Side-chain chemistry of a minibinder against a rubredoxin-like domain

The site on this rubredoxin-like domain-containing protein from Planctomycetota posed a problem of mixed chemistry. Hydrophobic side chains, many on loops, lay among charged residues and exposed backbone, so a binder had to cover the greasy groups without stranding the polar ones.

Target sequence: MTSWKCSSCGYQYDAKEPDEKCPSCGKECEFVDVTNYVPKMDRTGRECKCEICGTEVRITQEGGGFLKCCDQLMVLK

Starting 90-residue minibinder: SRRRRRYVAELERMVRELMRMLKDRSMSESQKRRRVRQILRRLREIMREMGVSRELMNAHRALERMLRQGNNIEFIITNVIMLLQLVIHP

Co-folded model of the target and the binder:
Amino acid sequence: MTSWKCSSCGYQYDAKEPDEKCPSCGKECEFVDVTNYVPKMDRTGRECKCEICGTEVRITQEGGGFLKCCDQLMVLK
Amino acid sequence: SRRRRRYVAELERMVRELMRMLKDRSMSESQKRRRVRQILRRLREIMREMGVSRELMNAHRALERMLRQGNNIEFIITNVIMLLQLVIHP
């Protein structure tokens, strides 16, 4: 089972082979195999806080990593 | 709205549970996978009701796929926490 992403609108679905037209936007687009891809959840410009010590940071560039402080994940403000 | 506040409270409980699960050495990997699957299913329902962005729905689909494929459970849990936080704090 392969996951396909429409190159025009970003719609994703699972199928053995992609459709010729996107089920969402209806265009004849290229579908990209994204089976093992996790889209970046864009946090650029967001602030995070440690709920234990109160340390705050701002994410200036999304890299997809995880921020920890006081041995636990930081939370978004 | 009152419904949105109830959803947010439920999502915050999921965040706390998942953070505990990351450190819980008494849960087996299969127990963690089973609970994460339940959380992702409920999260999908809430996301649809709240009308979140396509980008967040795509991330949810990718995480469900990774769980089915047996990818590293700690990586999956950490990403589900990130997704939850973005739904809570759009």
């Amino acid at each position: 089972m392969t996951s396909w992403k429409c190159s025009s609108c970003g719609y994703q679905y699972d199928a053995k082979e992609p459709d010729e037209k996107c089920p969402s936007c209806g265009k004849e687009c290229e579908f990209v195999d994204v089976t093992n891809y996790v889209p970046k959840m864009d946090r650029t410009g967001r602030e995070c806080k440690c709920e234990i010590c109160g340390t705050e940071v701002r994410i200036t560039q999304e890299g997809g990593g995880f921020l920890k402080c006081c041995d636990q994940l930081m939370v978004l403000k | 709205s009152r419904r949105r506040r109830r959803y947010v409270a439920e999502l915050e409980r999921m965040v706390r549970e998942l953070m505990r699960m990351l450190k819980d050495r008494s849960m087996s990997e299969s127990q963690k996978r089973r609970r994460v699957r339940q959380i992702l299913r409920r999260l999908r329902e809430i996301m649809r009701e709240m009308g979140v962005s396509r980008e967040l729905m795509n991330a949810h689909r990718a995480l469900e796929r990774m769980l089915r494929q047996g990818n590293n459970i700690e990586f999956i849990i950490t990403n589900v926490i990130m997704l939850l936080q973005l739904v809570i704090h759009p």

All structures and all gains or losses in binding were computed, and none was checked by experiment. In the starting model, binder helix 3 made mostly polar contacts, while helix 4 lay against target Met41, Phe66, Leu73 and Leu76. Each mutant was made from, and compared with, the working design, meaning the best binder so far.

The first mutant changed alanine 62 to tryptophan and histidine 89 to glutamate. Ala62 had grazed target Tyr37, Val38 and Pro39, while His89 lay against target Leu76 and Lys77 and made a backbone hydrogen bond to Arg46. Predicted affinity fell. No reliable bound structure emerged to show why, and the starting sequence remained the working design.

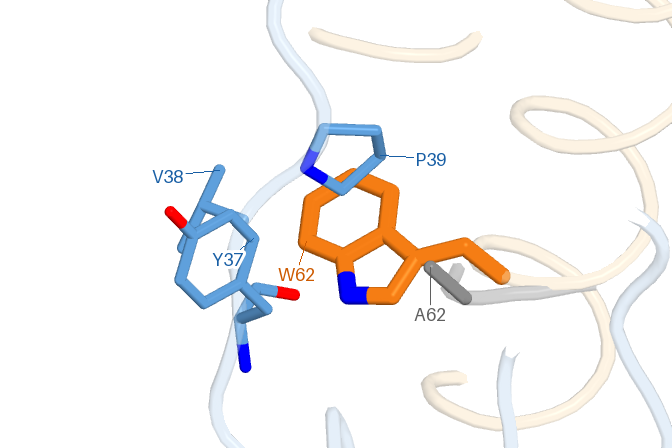
Alanine 62 to tryptophan near target Tyr37, Val38 and Pro39, with the old side chain gray, the new one orange and target residues blue. These views use one predicted model apiece and draw its polar contacts as dashes; the description keeps to bonds found in a majority of the models.

Asparagine 58 to aspartate and glutamine 85 to glutamate replaced amides that had touched target Gln12 and the Val75 and Leu76 pair, respectively. This mutant was expected to be a far weaker binder and was dropped. Its placement was uncertain, but partly burying two carboxylates may have been costly.

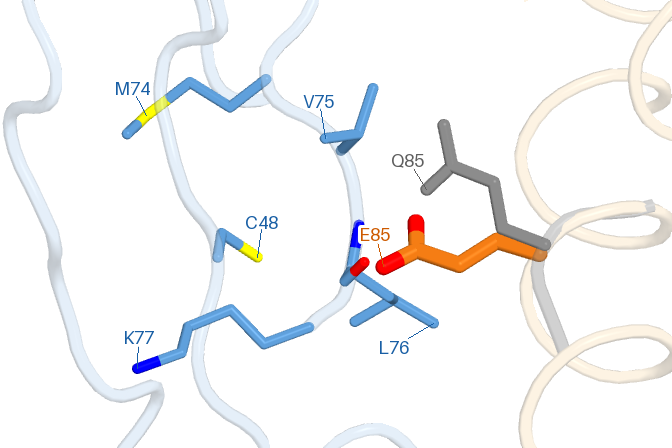
Glutamine 85 to glutamate, overlaid on the earlier pose, near target Val75 and Leu76.

Next came arginine 65 to methionine, asparagine 79 to glycine and isoleucine 81 to arginine. Arg65 had hydrogen-bonded to target Ser3 and the backbone of Val34, Thr35 and Tyr37. Asn79 had touched target Met41 and Phe66, and Ile81 target Leu73. Predicted affinity decreased sharply, and the mutant was discarded without a dependable model. Lost hydrogen bonds, a helix loosened by glycine or a charge beside leucine could each have contributed.

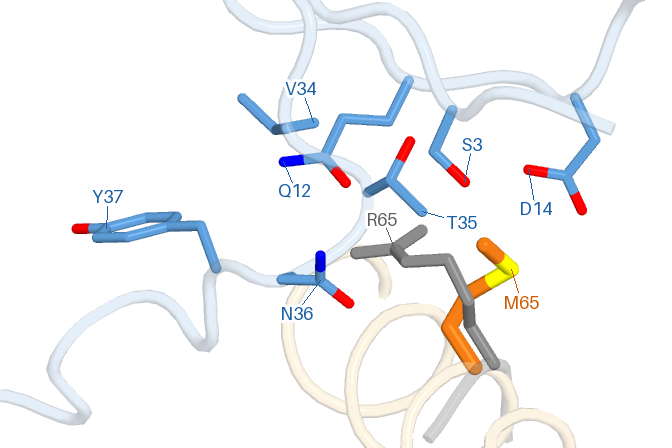
Arginine 65 to methionine, overlaid on the earlier pose, near target Ser3, Val34, Thr35 and Tyr37.

Asparagine 58 to leucine, arginine 61 to tryptophan and glutamine 85 to leucine made the surface more hydrophobic. The first two positions had contacted target Gln12, and the third target Val75 and Leu76. The set was predicted to diminish binding and was not kept. The complex was poorly defined, though losing Arg61's hydrogen bond to the target backbone may have mattered.

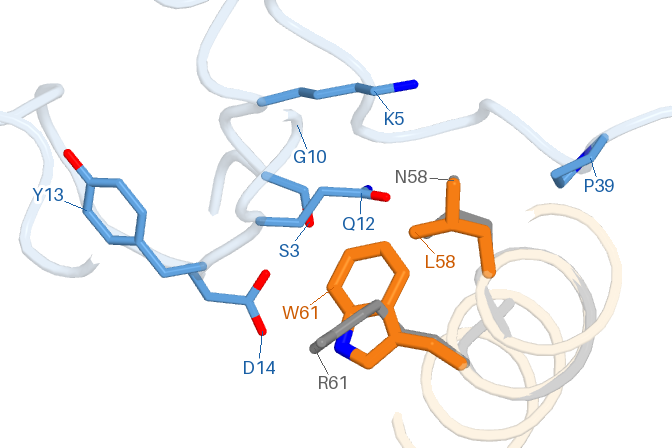
Arginine 61 to tryptophan and asparagine 58 to leucine near target Gln12 and Pro39.

Another mutant combined lysine 23 to tyrosine, glutamate 55 to tyrosine and arginine 65 to lysine. Lys23 had bonded to the backbone of target Asp71, Glu55 had brushed target Lys40, and Arg65 had held its hydrogen-bond network. It scored below the working design in the prediction and could not be placed reliably. Lysine keeps arginine's charge but perhaps could not bridge the same acceptors.

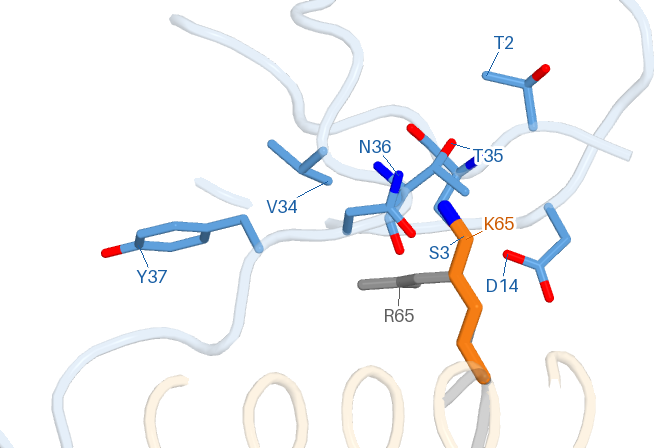
Arginine 65 to lysine, overlaid on the earlier pose, near target Ser3, Val34 and Thr35.

Leucine 22 to alanine was paired with glutamine 85 to arginine. Leu22 had scarcely reached target Leu73, whereas Gln85 rested on target Val75 and Leu76. Predicted affinity decreased, so both were set aside. There were no trustworthy contacts to explain the result.

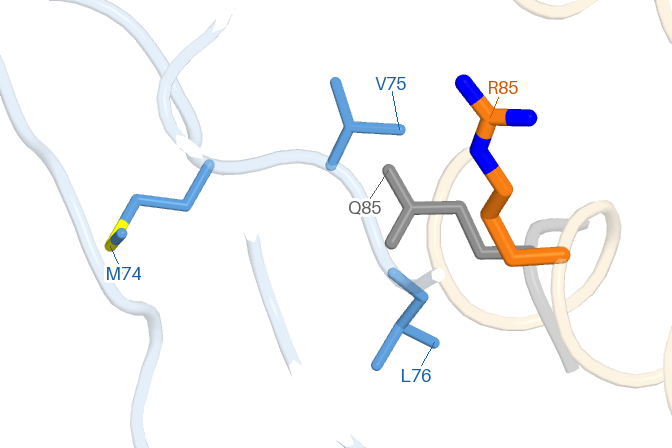
Glutamine 85 to arginine near target Met74, Val75 and Leu76.

In helix 3, arginine 54 to glutamate, asparagine 58 to arginine and alanine 59 to phenylalanine altered contacts with the target's Cys9 backbone, Gln12 and Met41, respectively. The result was expected to be a weaker binder and was dropped. Crowding by phenylalanine was one possible cause, although the bound geometry was unresolved.

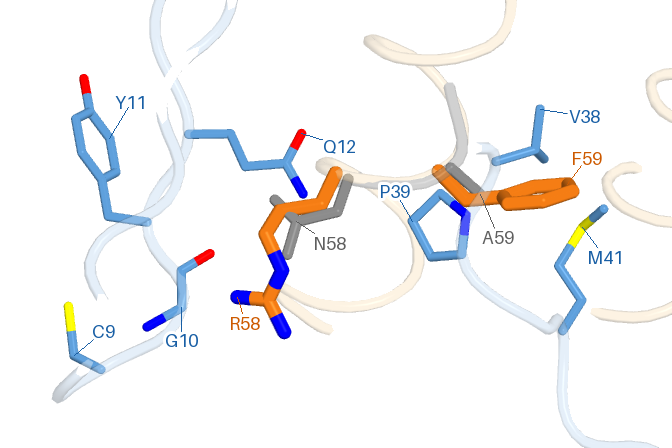
Alanine 59 to phenylalanine and asparagine 58 to arginine, overlaid on the earlier pose, near target Gln12 and Met41.

Helix 4 then received phenylalanine 75 to isoleucine, threonine 78 to serine and methionine 82 to leucine, all at positions touching target Phe66. Predicted affinity was about unchanged, and the working design stayed. Ile75 only skimmed Phe66, Ser78 kept it but lost target Leu73, and Leu82 held target Met41 and Arg43. This pose apparently tolerated lighter packing on the target's ring.

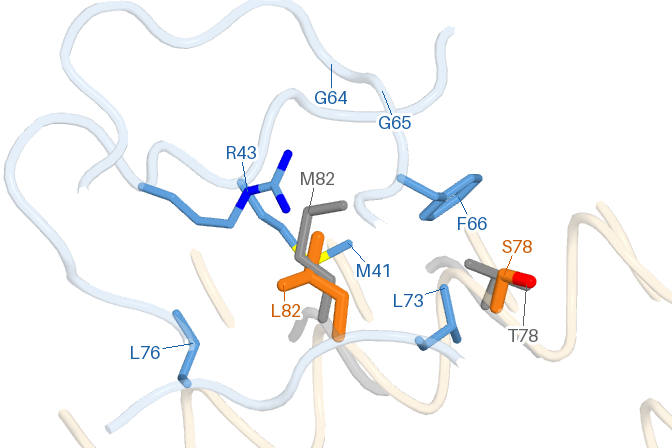
Methionine 82 to leucine and threonine 78 to serine near target Met41, Arg43, Phe66 and Leu73.

Methionine 66 to isoleucine and glutamine 85 to leucine changed residues lying against target Val38 and against Val75 and Leu76, respectively. The pair was predicted to diminish binding and was rejected. No clear pose accounted for this, though every mutant replacing Gln85 had lost ground.

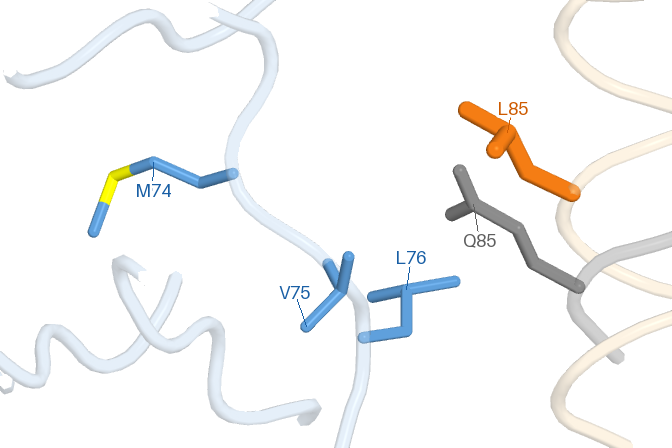
Glutamine 85 to leucine near target Met74, Val75 and Leu76.

Lysine 23 to tyrosine returned, with glutamate 55 to lysine and asparagine 79 to alanine. The old residues had, in turn, bonded to the target's Asp71 backbone, grazed its Lys40 and touched its Met41 and Phe66. Predicted affinity fell, and none was retained. The placement was unreliable, but a lost backbone bond, charge repulsion or thinner packing were all plausible causes.

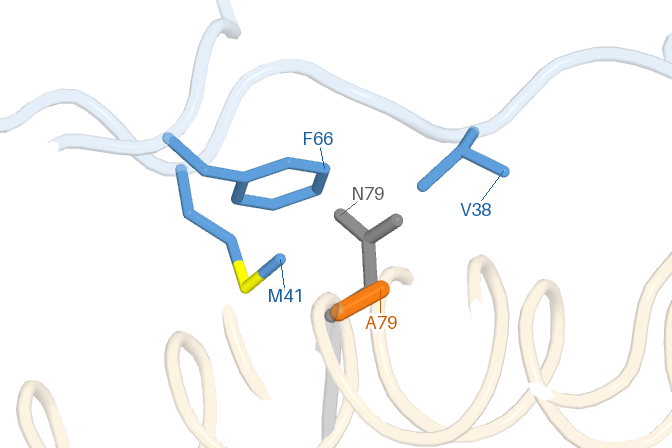
Asparagine 79 to alanine, overlaid on the earlier pose, near target Val38, Met41 and Phe66.

Leucine 67 to asparagine and glutamine 69 to isoleucine sat toward the end of helix 3. Leu67 had no persistent target contact, and Gln69 only brushed target Thr35 and Asn36. Predicted affinity rose, and this became the working design. Ile69 packed against target Met1 and Asp14, while Asn67 still had no regular partner. Elsewhere, binder Glu55 settled on target Lys40, Asn58 reached target Pro39, and Arg65 bonded to target Gln12. The added packing probably helped, although neither mutation was tested alone.

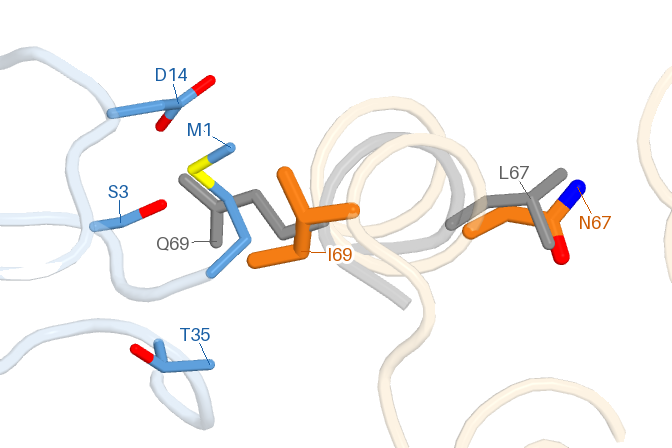
Glutamine 69 to isoleucine and leucine 67 to asparagine, with the old binder overlaid on the new pose, near target Met1 and Asp14.

Threonine 78 to serine, now alone, removed a methyl group from a residue touching target Phe66 and Leu73. It was predicted to boost binding and was carried forward. Ser78 kept only Phe66, and binder Glu55 lost its packing on target Lys40, so the contacts did not explain the gain.

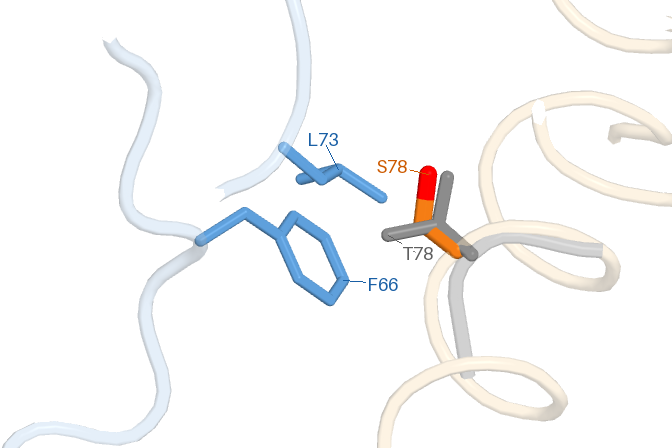
Threonine 78 to serine near target Phe66 and Leu73.

The reversal, serine 78 to threonine, came with asparagine 79 to glutamate and methionine 82 to isoleucine. All three old residues had touched target Phe66, with Asn79 and Met82 also on target Met41. Predicted affinity increased, giving a new working design. Glu79 formed a salt bridge with target Lys5 and a hydrogen bond to Tyr37, Thr78 regained target Leu73, and Ile82 kept methionine's partners. The pose shifted, bringing binder Met19, Ala62 and Asn71 against target Gln72, Tyr37 and Val32, respectively, and breaking the salt bridge from binder Arg68 to target Asp14. Glutamate's reach and charge offered a likely explanation, though its effect was not isolated.

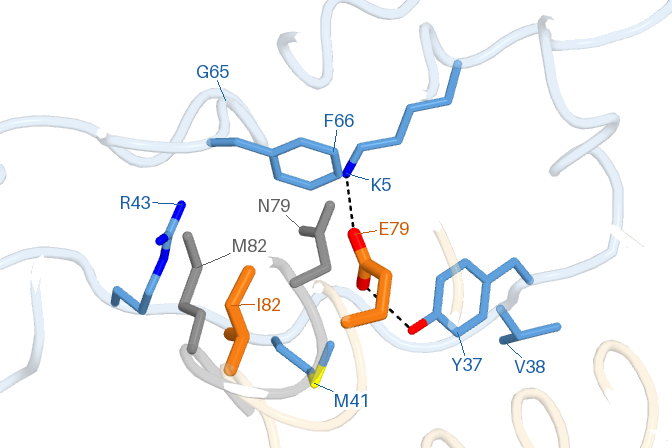
Asparagine 79 to glutamate and methionine 82 to isoleucine near target Lys5, Tyr37, Met41 and Phe66.

Asparagine 71 to phenylalanine changed a loop residue resting on target Val32. Predicted affinity fell steeply, and asparagine stayed. Phe71 still touched Val32 but found no new partner, while binder Met19 lost target Gln72. The contacts explained little, but the loop may have needed a backbone shape that asparagine adopts more easily.

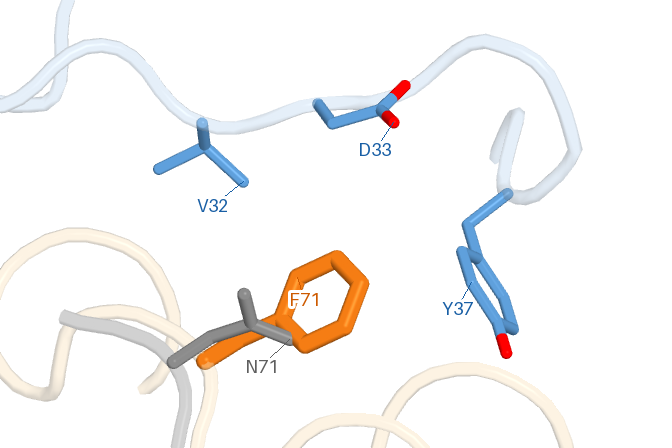
Asparagine 71 to phenylalanine near target Val32, Asp33 and Tyr37.

Alanine 59 to tryptophan and alanine 62 to valine enlarged residues facing target Met41 and Tyr37, respectively. The mutant was expected to be a much weaker binder and was discarded. Both new residues touched target Tyr37, and Trp59 hydrogen-bonded to it, but binder Met19, Asn71 and Glu79 each lost a packing contact. The added bulk may have disturbed the fit elsewhere.

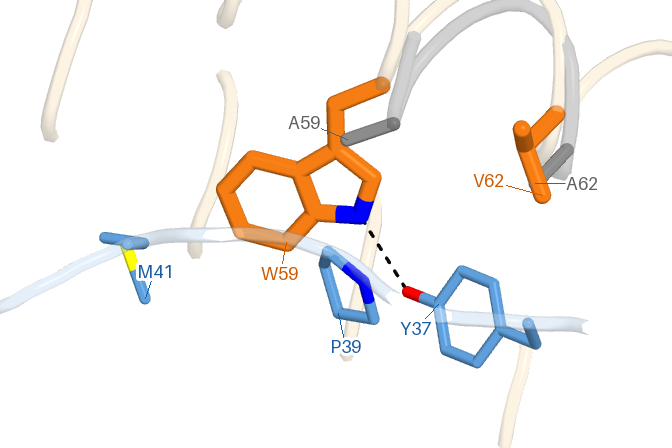
Alanine 59 to tryptophan and alanine 62 to valine near target Tyr37, Pro39 and Met41.

Alanine 59 to valine and isoleucine 81 to valine altered residues on target Met41 and Leu73, respectively. In the prediction this mutant scored above the working design and replaced it. Val59 reached target Pro39 as well as Met41, and Val81 kept its partner. Valine at 59 plausibly filled a space too small for an aromatic ring, though either mutation could have supplied the gain.

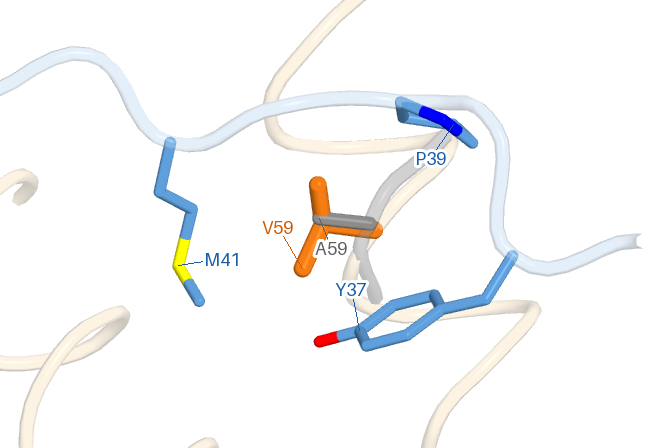
Alanine 59 to valine near target Tyr37, Pro39 and Met41.

Asparagine 72 to glutamine accompanied glutamate 79 to valine. Asn72 had touched target Ser7 and hydrogen-bonded to Glu30, while Glu79 engaged target Lys5 and Tyr37. The pair was predicted to diminish binding greatly and was dropped. No dependable pose remained. Valine cannot make glutamate's polar bonds, which was a likely factor, but the longer amide at 72 may also have fitted poorly.

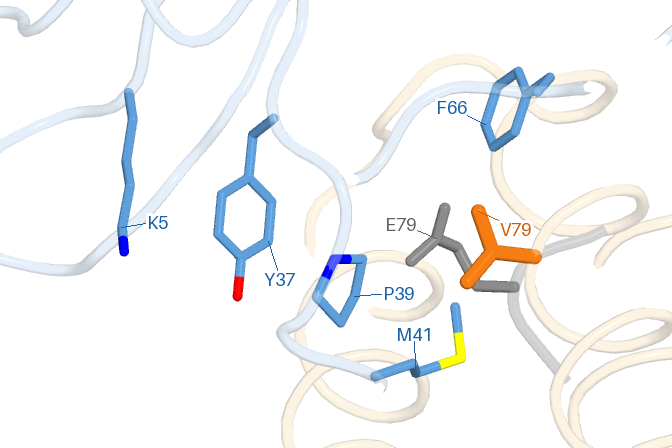
Glutamate 79 to valine near target Lys5, Tyr37, Met41 and Phe66.

Phenylalanine 75 to tryptophan was combined with leucine 83 to isoleucine and proline 90 to leucine. Phe75 by then sat among target Lys5, Ser7, Val32, Tyr37 and Phe66, Leu83 touched target Met41, and Pro90 skimmed target Arg46. Predicted affinity decreased markedly, leaving the working design in place. Trp75 added target Val34, Ile83 kept its partner and Leu90 made no lasting contact, but binder Glu79 lost its hold on target Tyr37. The larger ring may have disrupted that hydrogen bond.

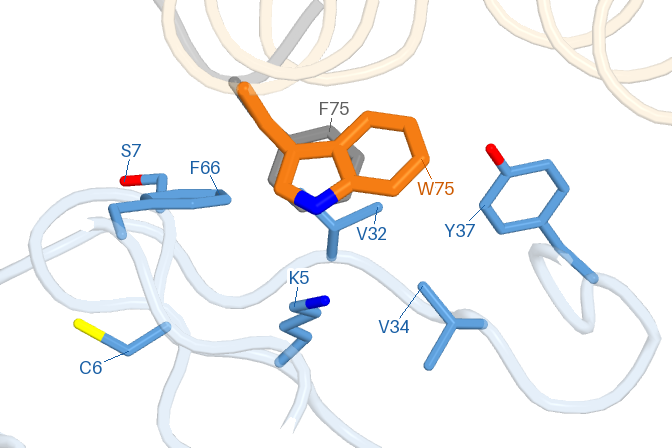
Phenylalanine 75 to tryptophan near target Lys5, Val32, Val34, Tyr37 and Phe66.

Asparagine 58 to glutamate, phenylalanine 75 to glutamate and leucine 86 to phenylalanine followed. Asn58 no longer had a stable contact, Phe75 occupied the same cluster, and Leu86 lay on target Met41, Arg43 and Leu76. The mutant's computed binding scored far below that of the working design. Phe86 added target Asp42, but both glutamates hardly reached the target, and a shift in pose took binder Ala62, Leu63 and Met66 off target Tyr37. Exchanging a well-packed ring for a charge probably undid that cluster.

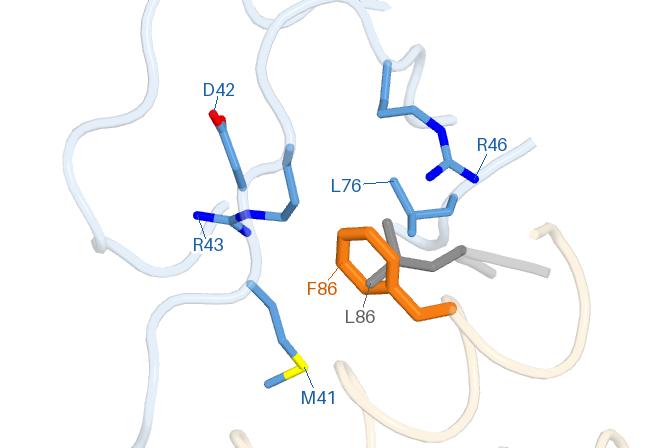
Leucine 86 to phenylalanine near target Met41, Asp42, Arg43 and Leu76.

The best design overall carried Val59, Asn67, Ile69, Glu79, Val81 and Ile82. It was expected to be a far stronger binder than the start, and its interface was modelled with confidence.

Final sequence: SRRRRRYVAELERMVRELMRMLKDRSMSESQKRRRVRQILRRLREIMREMGVSRELMNVHRALERMNRIGNNIEFIITEVVILLQLVIHP

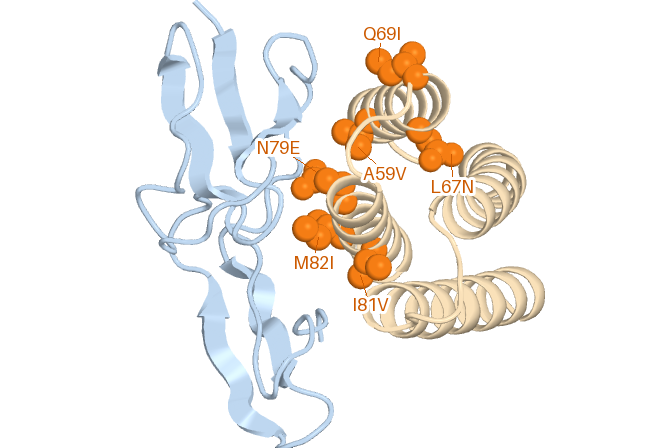
The final complex, with the target pale blue, the binder pale orange and side chains that differ from the start as orange spheres.

The predictions favored an interface carried by binder helix 4, with Phe75 among target Val32, Tyr37 and Phe66, and Glu79 paired with target Lys5 and Tyr37. Moderate aliphatic side chains at binder positions 59, 82, 83 and 86 covered target Met41, while Met19, Val81 and a small hydroxyl-bearing residue at 78 served the target's Leu73 and Phe66 patch. Binder Ala62, Leu63 and Met66 enclosed target Tyr37. Around this core, binder Lys23, Gln85 and His89 hydrogen-bonded to the target backbone, and Asn72 to target Glu30.

The predictions disfavored aromatic bulk at binder positions 59, 62 and 71, tryptophan or glutamate at 75, glycine or small nonpolar residues at 79, and replacement of Gln85. Except at position 71, those warnings came from combined mutations and remained tentative. Overall, the models preferred modest changes in size and a charge with a partner in reach, while large rings that added local contacts tended to cost others nearby.